A tryptophan, the second-to-last residue of the target, is the most distinctive feature of this site. The target is the ribosome maturation factor RimM from a Chloroflexota bacterium, a protein that assists assembly of the small ribosomal subunit. The binder is a 67-residue minibinder. No binding has been measured here: structures and effects alike are computed.

Target sequence: MGLPGSSNPENNRTGSPQGGEPVFLVIGKLRRSHGLTGDVIMDVYTDFPERLSVGKTLLIGESRRPLVIRSLRPKDKELIIAFEGYTNPDSTADLRNQLVYVSSAELPTLPAGEYYHHQVIGLRVVNKDGSEIGILDDILETRANDVYVVIAADGKEILIPAVDEFILEINLAQGVIKVAPPNWE

Starting binder sequence: GVTITVTTTVRRNSKGQWVIEVEVVRVDSDHPADNETVEAILVVGAGREHELPDYTEAMVDHLLDKV

Structure prediction before any mutation:
């Protein structure tokens, strides 16, 4: 199993990977104040809101300003959230309509054998014997299985189904995807 | 004018696995320097013939976006 589904907002990239900066993923949007003690209603875009907890840092707005969760509770399909330093409605005015981000390092750990697209795109793809096939450039979603698009050194595209028969190992530490040798004969 | 031709081949390899090849050729008779050929090849497990149409569709769509 090579890839999680791409419809999850947590798998989207939110910027250029210039200078090795982390990918930031949108997980929600702050709406308006709630109550009198600095609570704010947050629309939730992540499938894993249970990973948010008091004491965690979220990145707010285009500037990715780090704010620490002071309190958190569910309300219907939303969250009621408060941040440290924001203790009344007036203080929350600059949070209104701001997107909420997490760094890709804060993404939920996927089960063994599953990976986010951003973890695997760009890795070297090698045969079982170590000979290089190319670089993983893209992943195609199909009604069957996902398909890895590998760009060889000569610019040719070699497509590999993301199934255990062909994807033998993904080694993030070494930056390598090992595959069964394609047989075009 | 511009003509786009899509050729799809499905065959078995020597191991009995399926091989899908797709070629897309763009010819602009008014601007031949813009002519372009893109191609892709995919090997699919022997028992997965029911998946071939879905892979072929994705390969064609992928290559058409390039030309």
């Amino acid at each position: 199993m090579g890839l999680p589904g791409s419809s999850n907002p947590e798998n989207n990239r939110t910027g250029s990977p210039q200078g090795g900066e982390p990918v930031f993923l949108v997980i929600g949007k702050l709406r308006r104040s709630h109550g009198l003690t600095g609570d704010v209603i947050m629309d939730v875009y992540t499938d894993f809101p249970e990973r948010l907890s008091v004491g965690k840092t979220l990145l707010i707005g285009e500037s990715r300003r780090p704010l620490v969760i002071r309190s958190l509770r569910p309300k219907d399909k939303e969250l009621i959230i408060a941040f440290e330093g924001y203790t009344n409605p007036d203080s929350t005015a600059d949070l209104r309509n701001q997107l909420v981000y997490v760094s890709s390092a804060e993404l939920p750990t996927l089960p063994a054998g599953e990976y986010y697209h951003h973890q695997v795109i760009g890795l070297r793809v090698v045969n079982k014997d170590g000979s290089e096939i190319g670089i993983l450039d893209d992943i195609l979603e199909t009604r069957a299985n996902d398909v890895y698009v590998v760009i060889a050194a000569d610019g040719k595209e070699i497509l590999i189904p993301a199934v255990d028969e062909f994807i033998l190992e993904i080694n993030l530490a070494q930056g390598v995807i090992k595959v069964a040798p394609p047989n075009w004969e | 004018g511009v003509t786009i031709t899509v050729t799809t081949t499905v065959r078995r390899n020597s191991k009995g696995q399926w091989v899908i090849e797709v070629e897309v050729v763009r010819v602009d008779s008014d601007h031949p320097a813009d002519n372009e050929t893109v191609e892709a090849i995919l090997v699919v497990g022997a028992g997965r013939e029911h998946e071939l149409p879905d892979y072929t569709e994705a390969m064609v769509d992928h290559l058409l976006d390039k030309v």

In the starting model, the tryptophan is Trp184 of the target. Binder Ile41 packs against it, and the side chain of binder Arg11 hydrogen-bonds to its backbone. Next to it, target Asn183 meets binder Asn13, Ser14 and Lys15. The center of the site is a target strand: binder Ile41 pairs with Leu159 backbone to backbone, while binder Leu42 packs on Val147, Leu159, Ile160 and Pro161. A binder helix covers the other side, where Glu51 and Tyr55 reach Ala144 and Asn145, and His62 and Lys66 reach Glu157. Each mutant below carries one substitution and is compared with the parent, the best design so far.

### Mutant Arg48→Tyr

In the Arg48→Tyr variant, recognition of the target is predicted to be intact, about equal to the parent, which stays unchanged. Arg48 lies in a binder loop and packs on target Val163. Tyr48 only grazes Glu165 instead. One light contact replaces another, which plausibly explains the small effect.

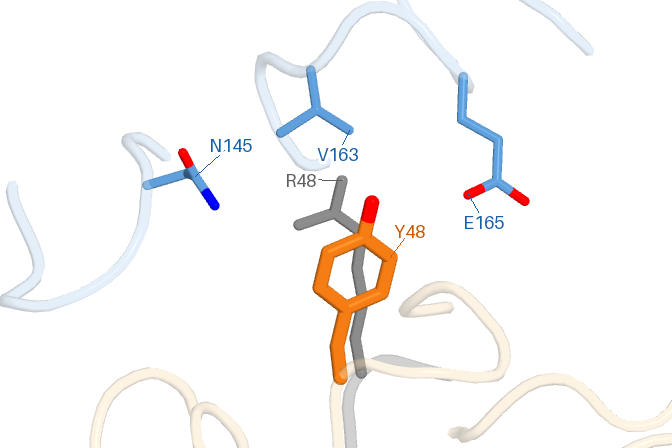
Arg48→Tyr, with the old side chain in gray, the new one in orange, and target residues Asn145, Val163 and Glu165 in blue. In every panel, a dashed line is a polar contact in that particular model; the description keeps to bonds found in a majority of the models.

### Mutant Lys15→Asp

Lys15→Asp likely favors complex formation: the mutant is predicted to be better than the parent and becomes the new parent. Position 15 is in the loop after the binder's first strand. Lys15 packs on target Asn183 without a hydrogen bond, whereas Asp15 forms one. The shorter, acidic side chain probably suits the polar amide of Asn183 better.

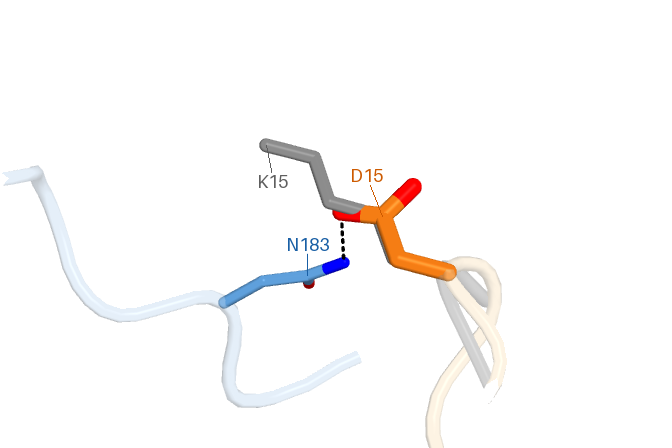
Lys15→Asp beside target residue Asn183.

### Mutant Ser14→Ala

In the model, Ser14→Ala renders the binder no more or less sticky toward the target, and the parent with Asp15 is kept. Ser14 hydrogen-bonds to target Asn183 and pairs backbone to backbone with Glu185. Ala14 keeps only slight contact with both. Elsewhere, binder Val43 gains packing on Trp184, Tyr55 gains packing on Pro161, and the backbone of Ala46 bonds to Glu165, while Leu42 loses Ile160. These gains may offset the lost polar contacts.

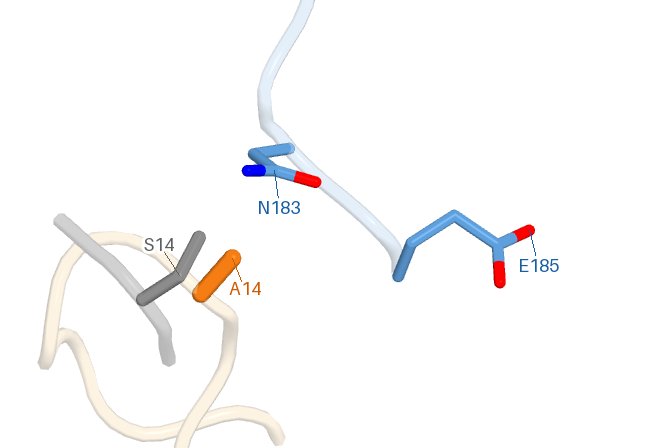
Ser14→Ala beside target residues Asn183 and Glu185.

### Mutant Gly45→Ile

Taken on its own, Gly45→Ile appears to disfavor binding strongly; the prediction is far worse than for the parent, which is retained. Gly45 sits in the loop after the third binder strand, lightly touching target Glu165 and Phe166. With Ile45, the model no longer settles on a trustworthy placement of the binder, so no new contacts can be read. A likely reason is that this tight loop has no room for a bulky, branched side chain.

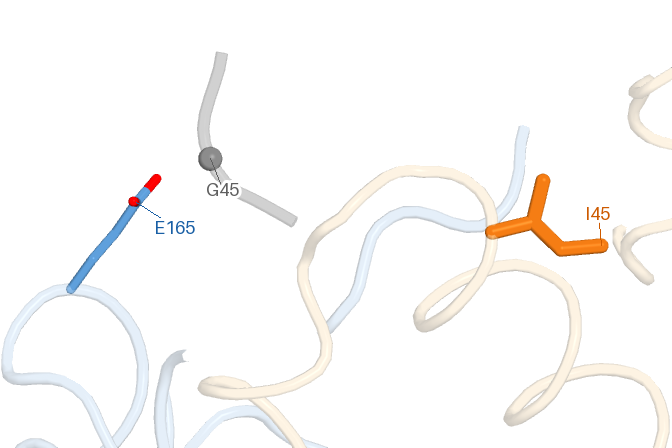
Gly45→Ile laid onto the earlier design's pose, with target residue Glu165.

### Mutant Ala40→Met

In the Ala40→Met variant, recognition of the target is predicted to be poorer, and the parent stands. Ala40, on the third binder strand, packs on target Leu159. Met40 packs there too, but the hydrogen bond from binder His62 to target Glu157 disappears. The longer side chain may crowd the space between strand and helix that alanine fits.

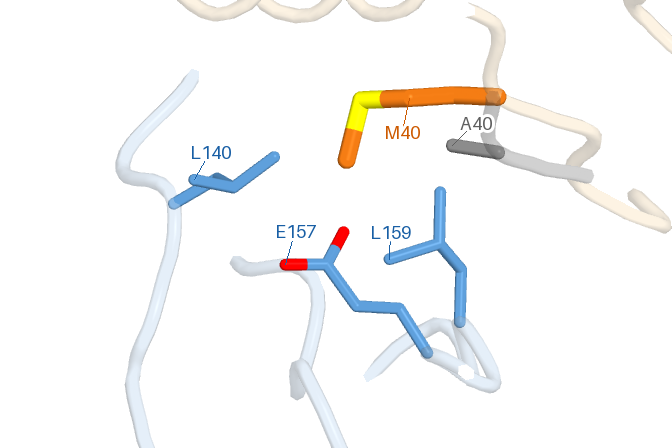
Ala40→Met with target residues Leu140, Glu157 and Leu159.

### Mutant Gln17→Ala

Gln17→Ala likely leaves complex formation unaffected, at about the predicted level of the parent, which is kept. Gln17, on the second binder strand, hydrogen-bonds to target Glu165; Ala17 packs on Pro182 instead. The bonds of Ser14 and Asp15 to Asn183 are also lost, as is Leu42's contact with Ile160. In return, Val19 packs on Trp184, and Ile41 pairs with the backbone of Glu157 and packs on Ile158. Nonpolar contacts perhaps compensate for the missing polar ones.

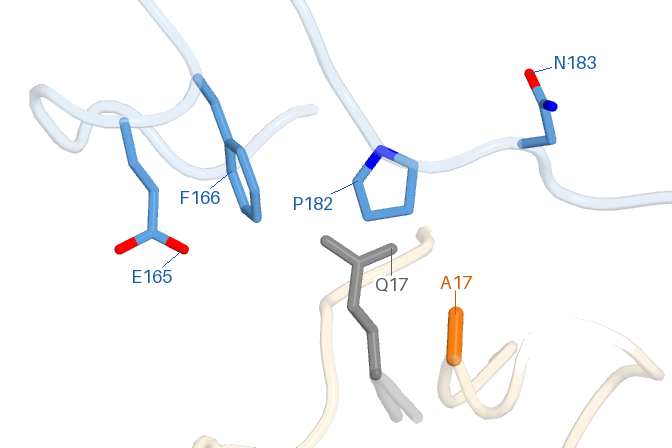
Gln17→Ala with target residues Glu165, Phe166, Pro182 and Asn183.

### Mutant Arg11→Pro

In the model, Arg11→Pro renders the binder less sticky toward the target, so the parent does not change. Arg11, on the first binder strand, hydrogen-bonds to the backbone of target Trp184; Pro11 has no lasting contact. Asn13 loses its bond to the backbone of Asn183, and Leu42 loses Val147. Gln17 exchanges its bond to Glu165 for one to the backbone of Asn183 and packs on Phe166, while Asp15 packs on Asn183. Proline, a poor fit for a β-strand, probably disturbs the strand itself.

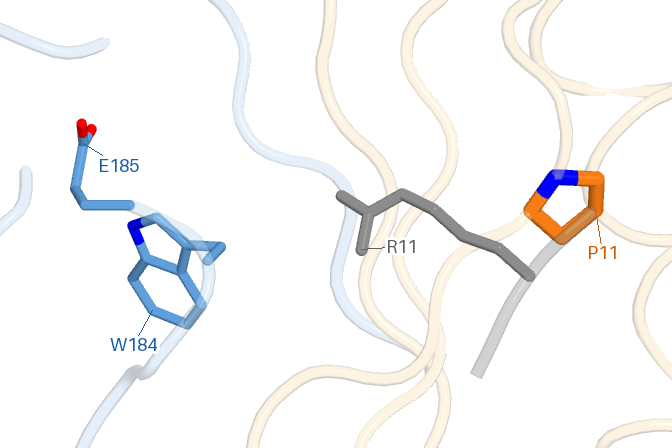
Arg11→Pro with target residues Trp184 and Glu185.

### Mutant Asn13→Gln

Taken on its own, Asn13→Gln appears to be binding-neutral in the predictions, and the parent remains. Asn13 packs on target Asn183 and bonds to its backbone. Gln13 keeps that bond, adds one to the backbone of Glu185, and packs on Glu185. Arg11 loses its bond to Trp184, and Ser14 and Asp15 lose theirs to Asn183, but Val19 and Val43 now pack on Trp184 and Tyr55 on Pro161. Glutamine has the same amide group on a longer chain, which may be why the exchange is tolerated.

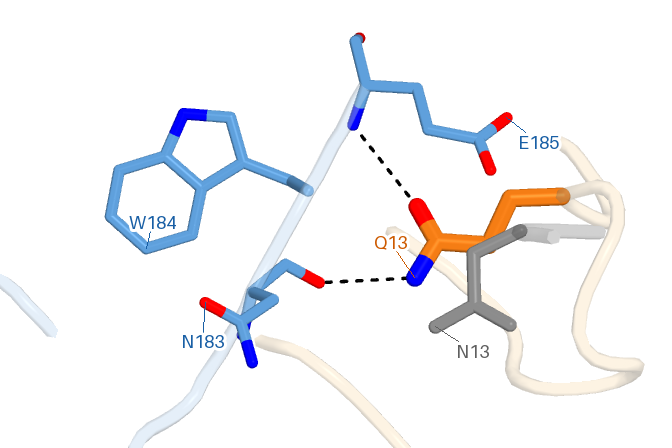
Asn13→Gln with target residues Asn183, Trp184 and Glu185.

### Mutant Leu63→Gly

In the Leu63→Gly variant, recognition of the target is predicted to be far poorer, and the parent is retained. Leu63 lies on the binder helix and has no steady target contact, nor does Gly63. Yet the whole pose shifts, and Gln17 loses Glu165, Leu42 loses Ile160 and Val43 loses Pro182. The damage is probably indirect, since glycine tends to destabilize a helix.

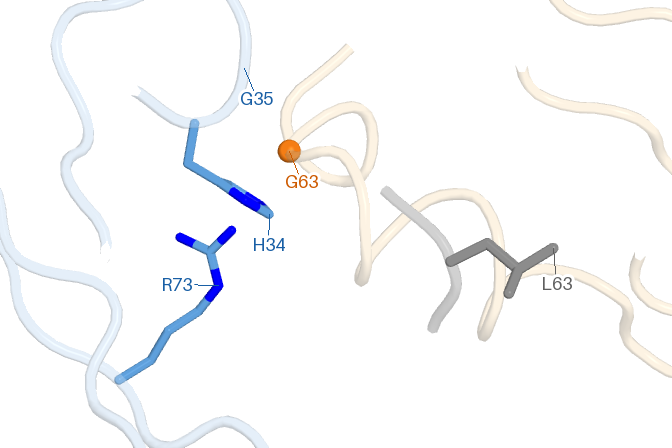
Leu63→Gly, with the old binder laid onto the new pose, and target residues His34, Gly35 and Arg73.

### Mutant Glu51→Arg

Glu51→Arg likely disfavors complex formation, with a large predicted loss, and the parent stays in place. Glu51, on the binder helix, packs on target Ala144 and hydrogen-bonds to Asn145. Arg51 holds no steady contact. Leu42 also loses Val147, and Arg48 loses Val163; Ile41 gains contacts with Glu157 and Ile158, evidently without rescuing the mutant. Placing a positive charge near target Arg143 may contribute to the loss.

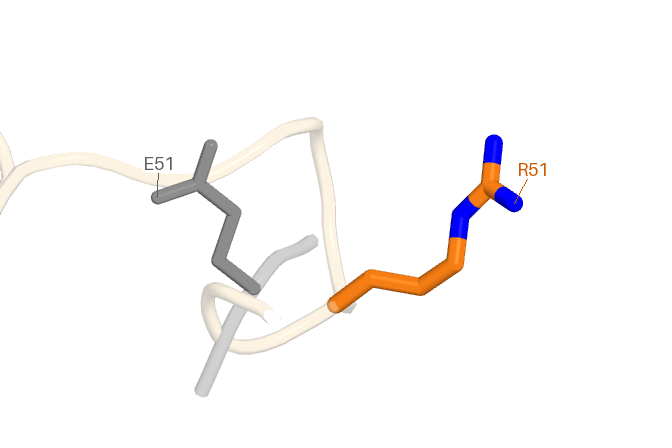
Glu51→Arg, with the old binder laid onto the new pose and no target residue close enough to be drawn.

### Mutant Ser14→Tyr

In the model, Ser14→Tyr renders the binder no more or less sticky toward the target, and the parent is unchanged. Tyr14 keeps the backbone pairing with target Glu185 and packs on that residue, but gives up Ser14's hydrogen bond to Asn183. Asp15 now packs on Asn183, Val43 packs on Trp184, and the backbone of Ala46 bonds to Glu165, while Leu42 loses Ile160. As with Ala14, the serine hydroxyl seems dispensable.

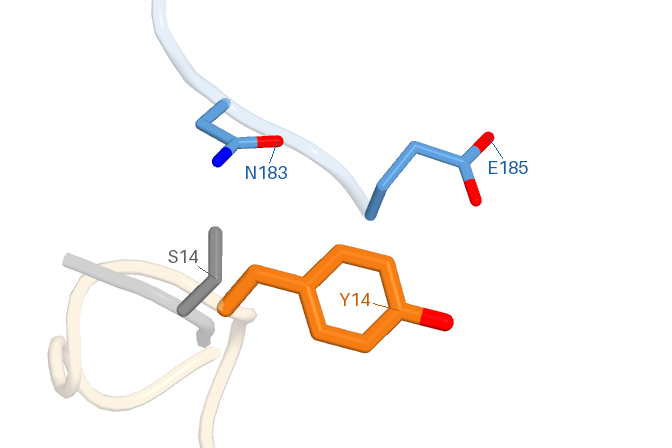
Ser14→Tyr beside target residues Asn183 and Glu185.

### Mutant Leu42→Met

Taken on its own, Leu42→Met appears to favor binding: it is predicted to be better than the parent and takes its place, so the new parent carries Asp15 and Met42. On the third binder strand, Met42 keeps Leu42's packing on target Val147, Leu159 and Pro161 but releases Ile160. Ile41 gains backbone pairing with Glu157 and packing on Ile158, and Val43 gains Trp184; Gln17 loses its bond to Glu165. Methionine's flexible, nonpolar chain may adapt better to this greasy surface.

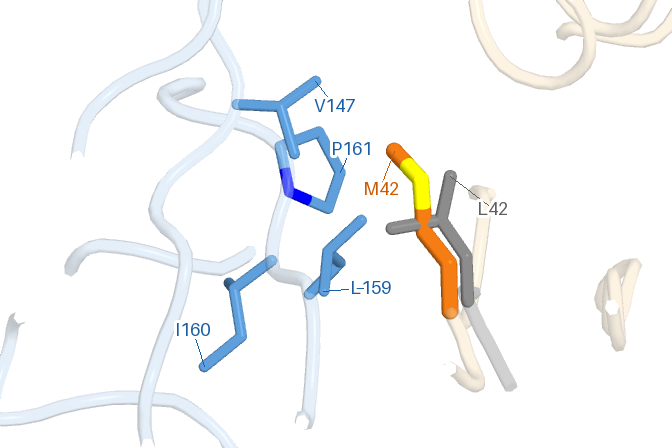
Leu42→Met with target residues Val147, Leu159, Ile160 and Pro161.

### Mutant Val44→His

In the Val44→His variant, recognition of the target is predicted to be poorer than in the Met42 parent, which is kept. Val44, near the end of the third binder strand, makes only slight contact with target Phe166. His44 packs on Pro161, but Glu51 loses its hydrogen bond to Asn145. The added contact does not pay off, perhaps because histidine is more polar than valine.

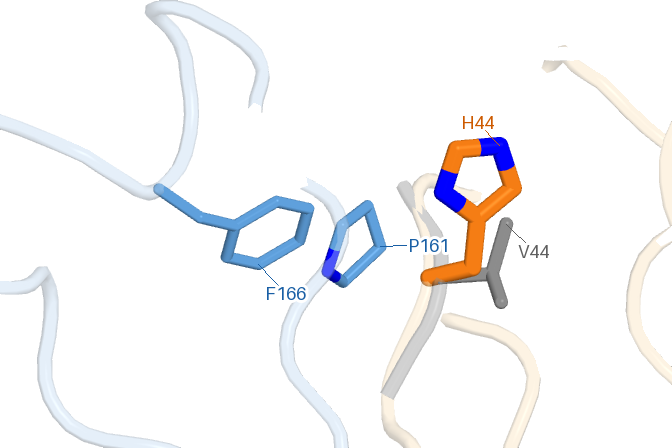
Val44→His with target residues Pro161 and Phe166.

### Mutant Lys66→Glu

Lys66→Glu likely leaves complex formation unaffected, and the parent is again retained on the predictions. Lys66, near the end of the binder helix, packs on target Glu157 and forms a salt bridge with it. Glu66 puts a like charge close by, which should be unfavorable. The contacts do not explain why no penalty appears.

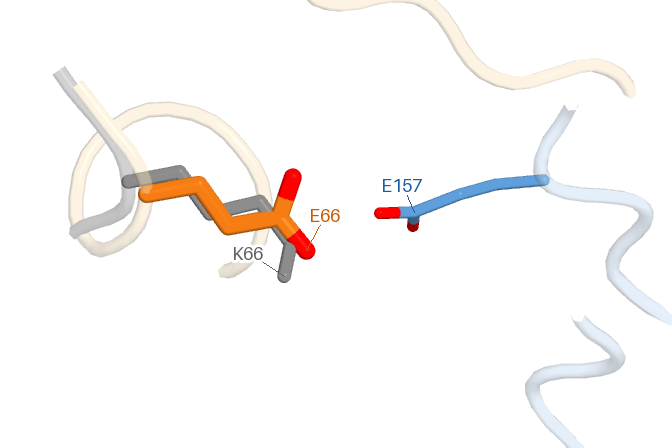
Lys66→Glu beside target residue Glu157.

### Mutant Asp65→Gln

In the model, Asp65→Gln renders the binder no more or less sticky toward the target, and the parent remains. Neither Asp65 nor Gln65, on the binder helix, makes a steady target contact, which fits the absence of an effect.

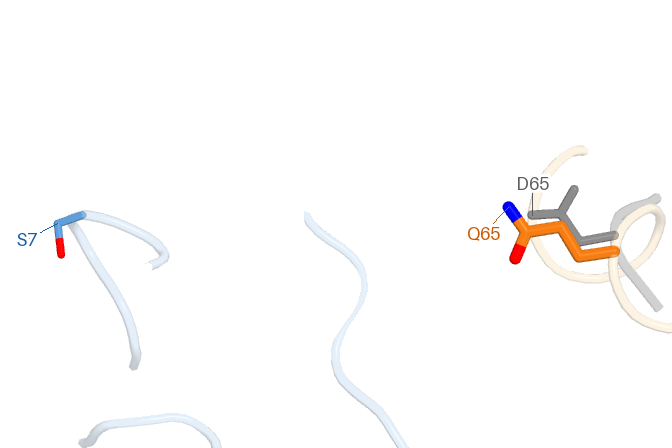
Asp65→Gln with target residue Ser7.

### Final design

The best design carries Lys15→Asp and Leu42→Met, and is predicted to be far better than the starting binder.

Final binder sequence: GVTITVTTTVRRNSDGQWVIEVEVVRVDSDHPADNETVEAIMVVGAGREHELPDYTEAMVDHLLDKV

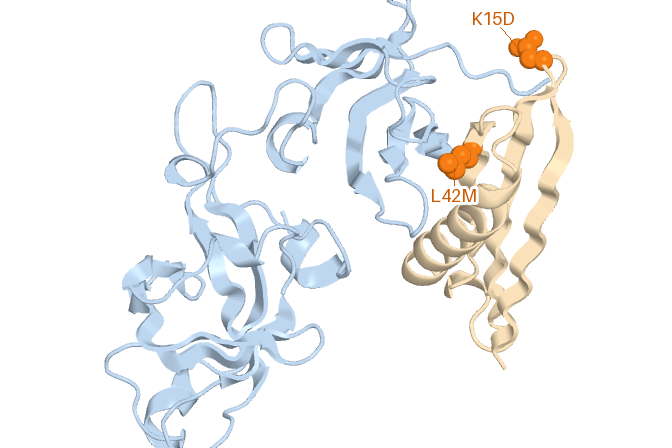
The whole final complex, with the target in pale blue, the binder in pale orange, and the side chains that differ from the start as orange spheres.

### What this target wants from a binder

The predictions favor a nonpolar binder strand against the target strand around Leu159. Position 42 wants a flexible, nonpolar side chain, with methionine preferred over leucine; position 40 wants a small one, and position 44 favors valine over histidine. Beside Asn183, an acidic side chain at position 15 is preferred to lysine, though its hydrogen bond can vanish in other mutants without a predicted cost. On the helix, Glu51 suits Ala144 and Asn145, and a positive charge there is best avoided.

Support matters as much as contact: the predictions favor keeping Gly45 in its loop, Leu63 in the helix, and proline out of position 11. Positions 13, 14, 17, 48, 65 and 66 tolerate the substitutions tried, so the contacts they make, even the salt bridge of Lys66, look less decisive than they seem.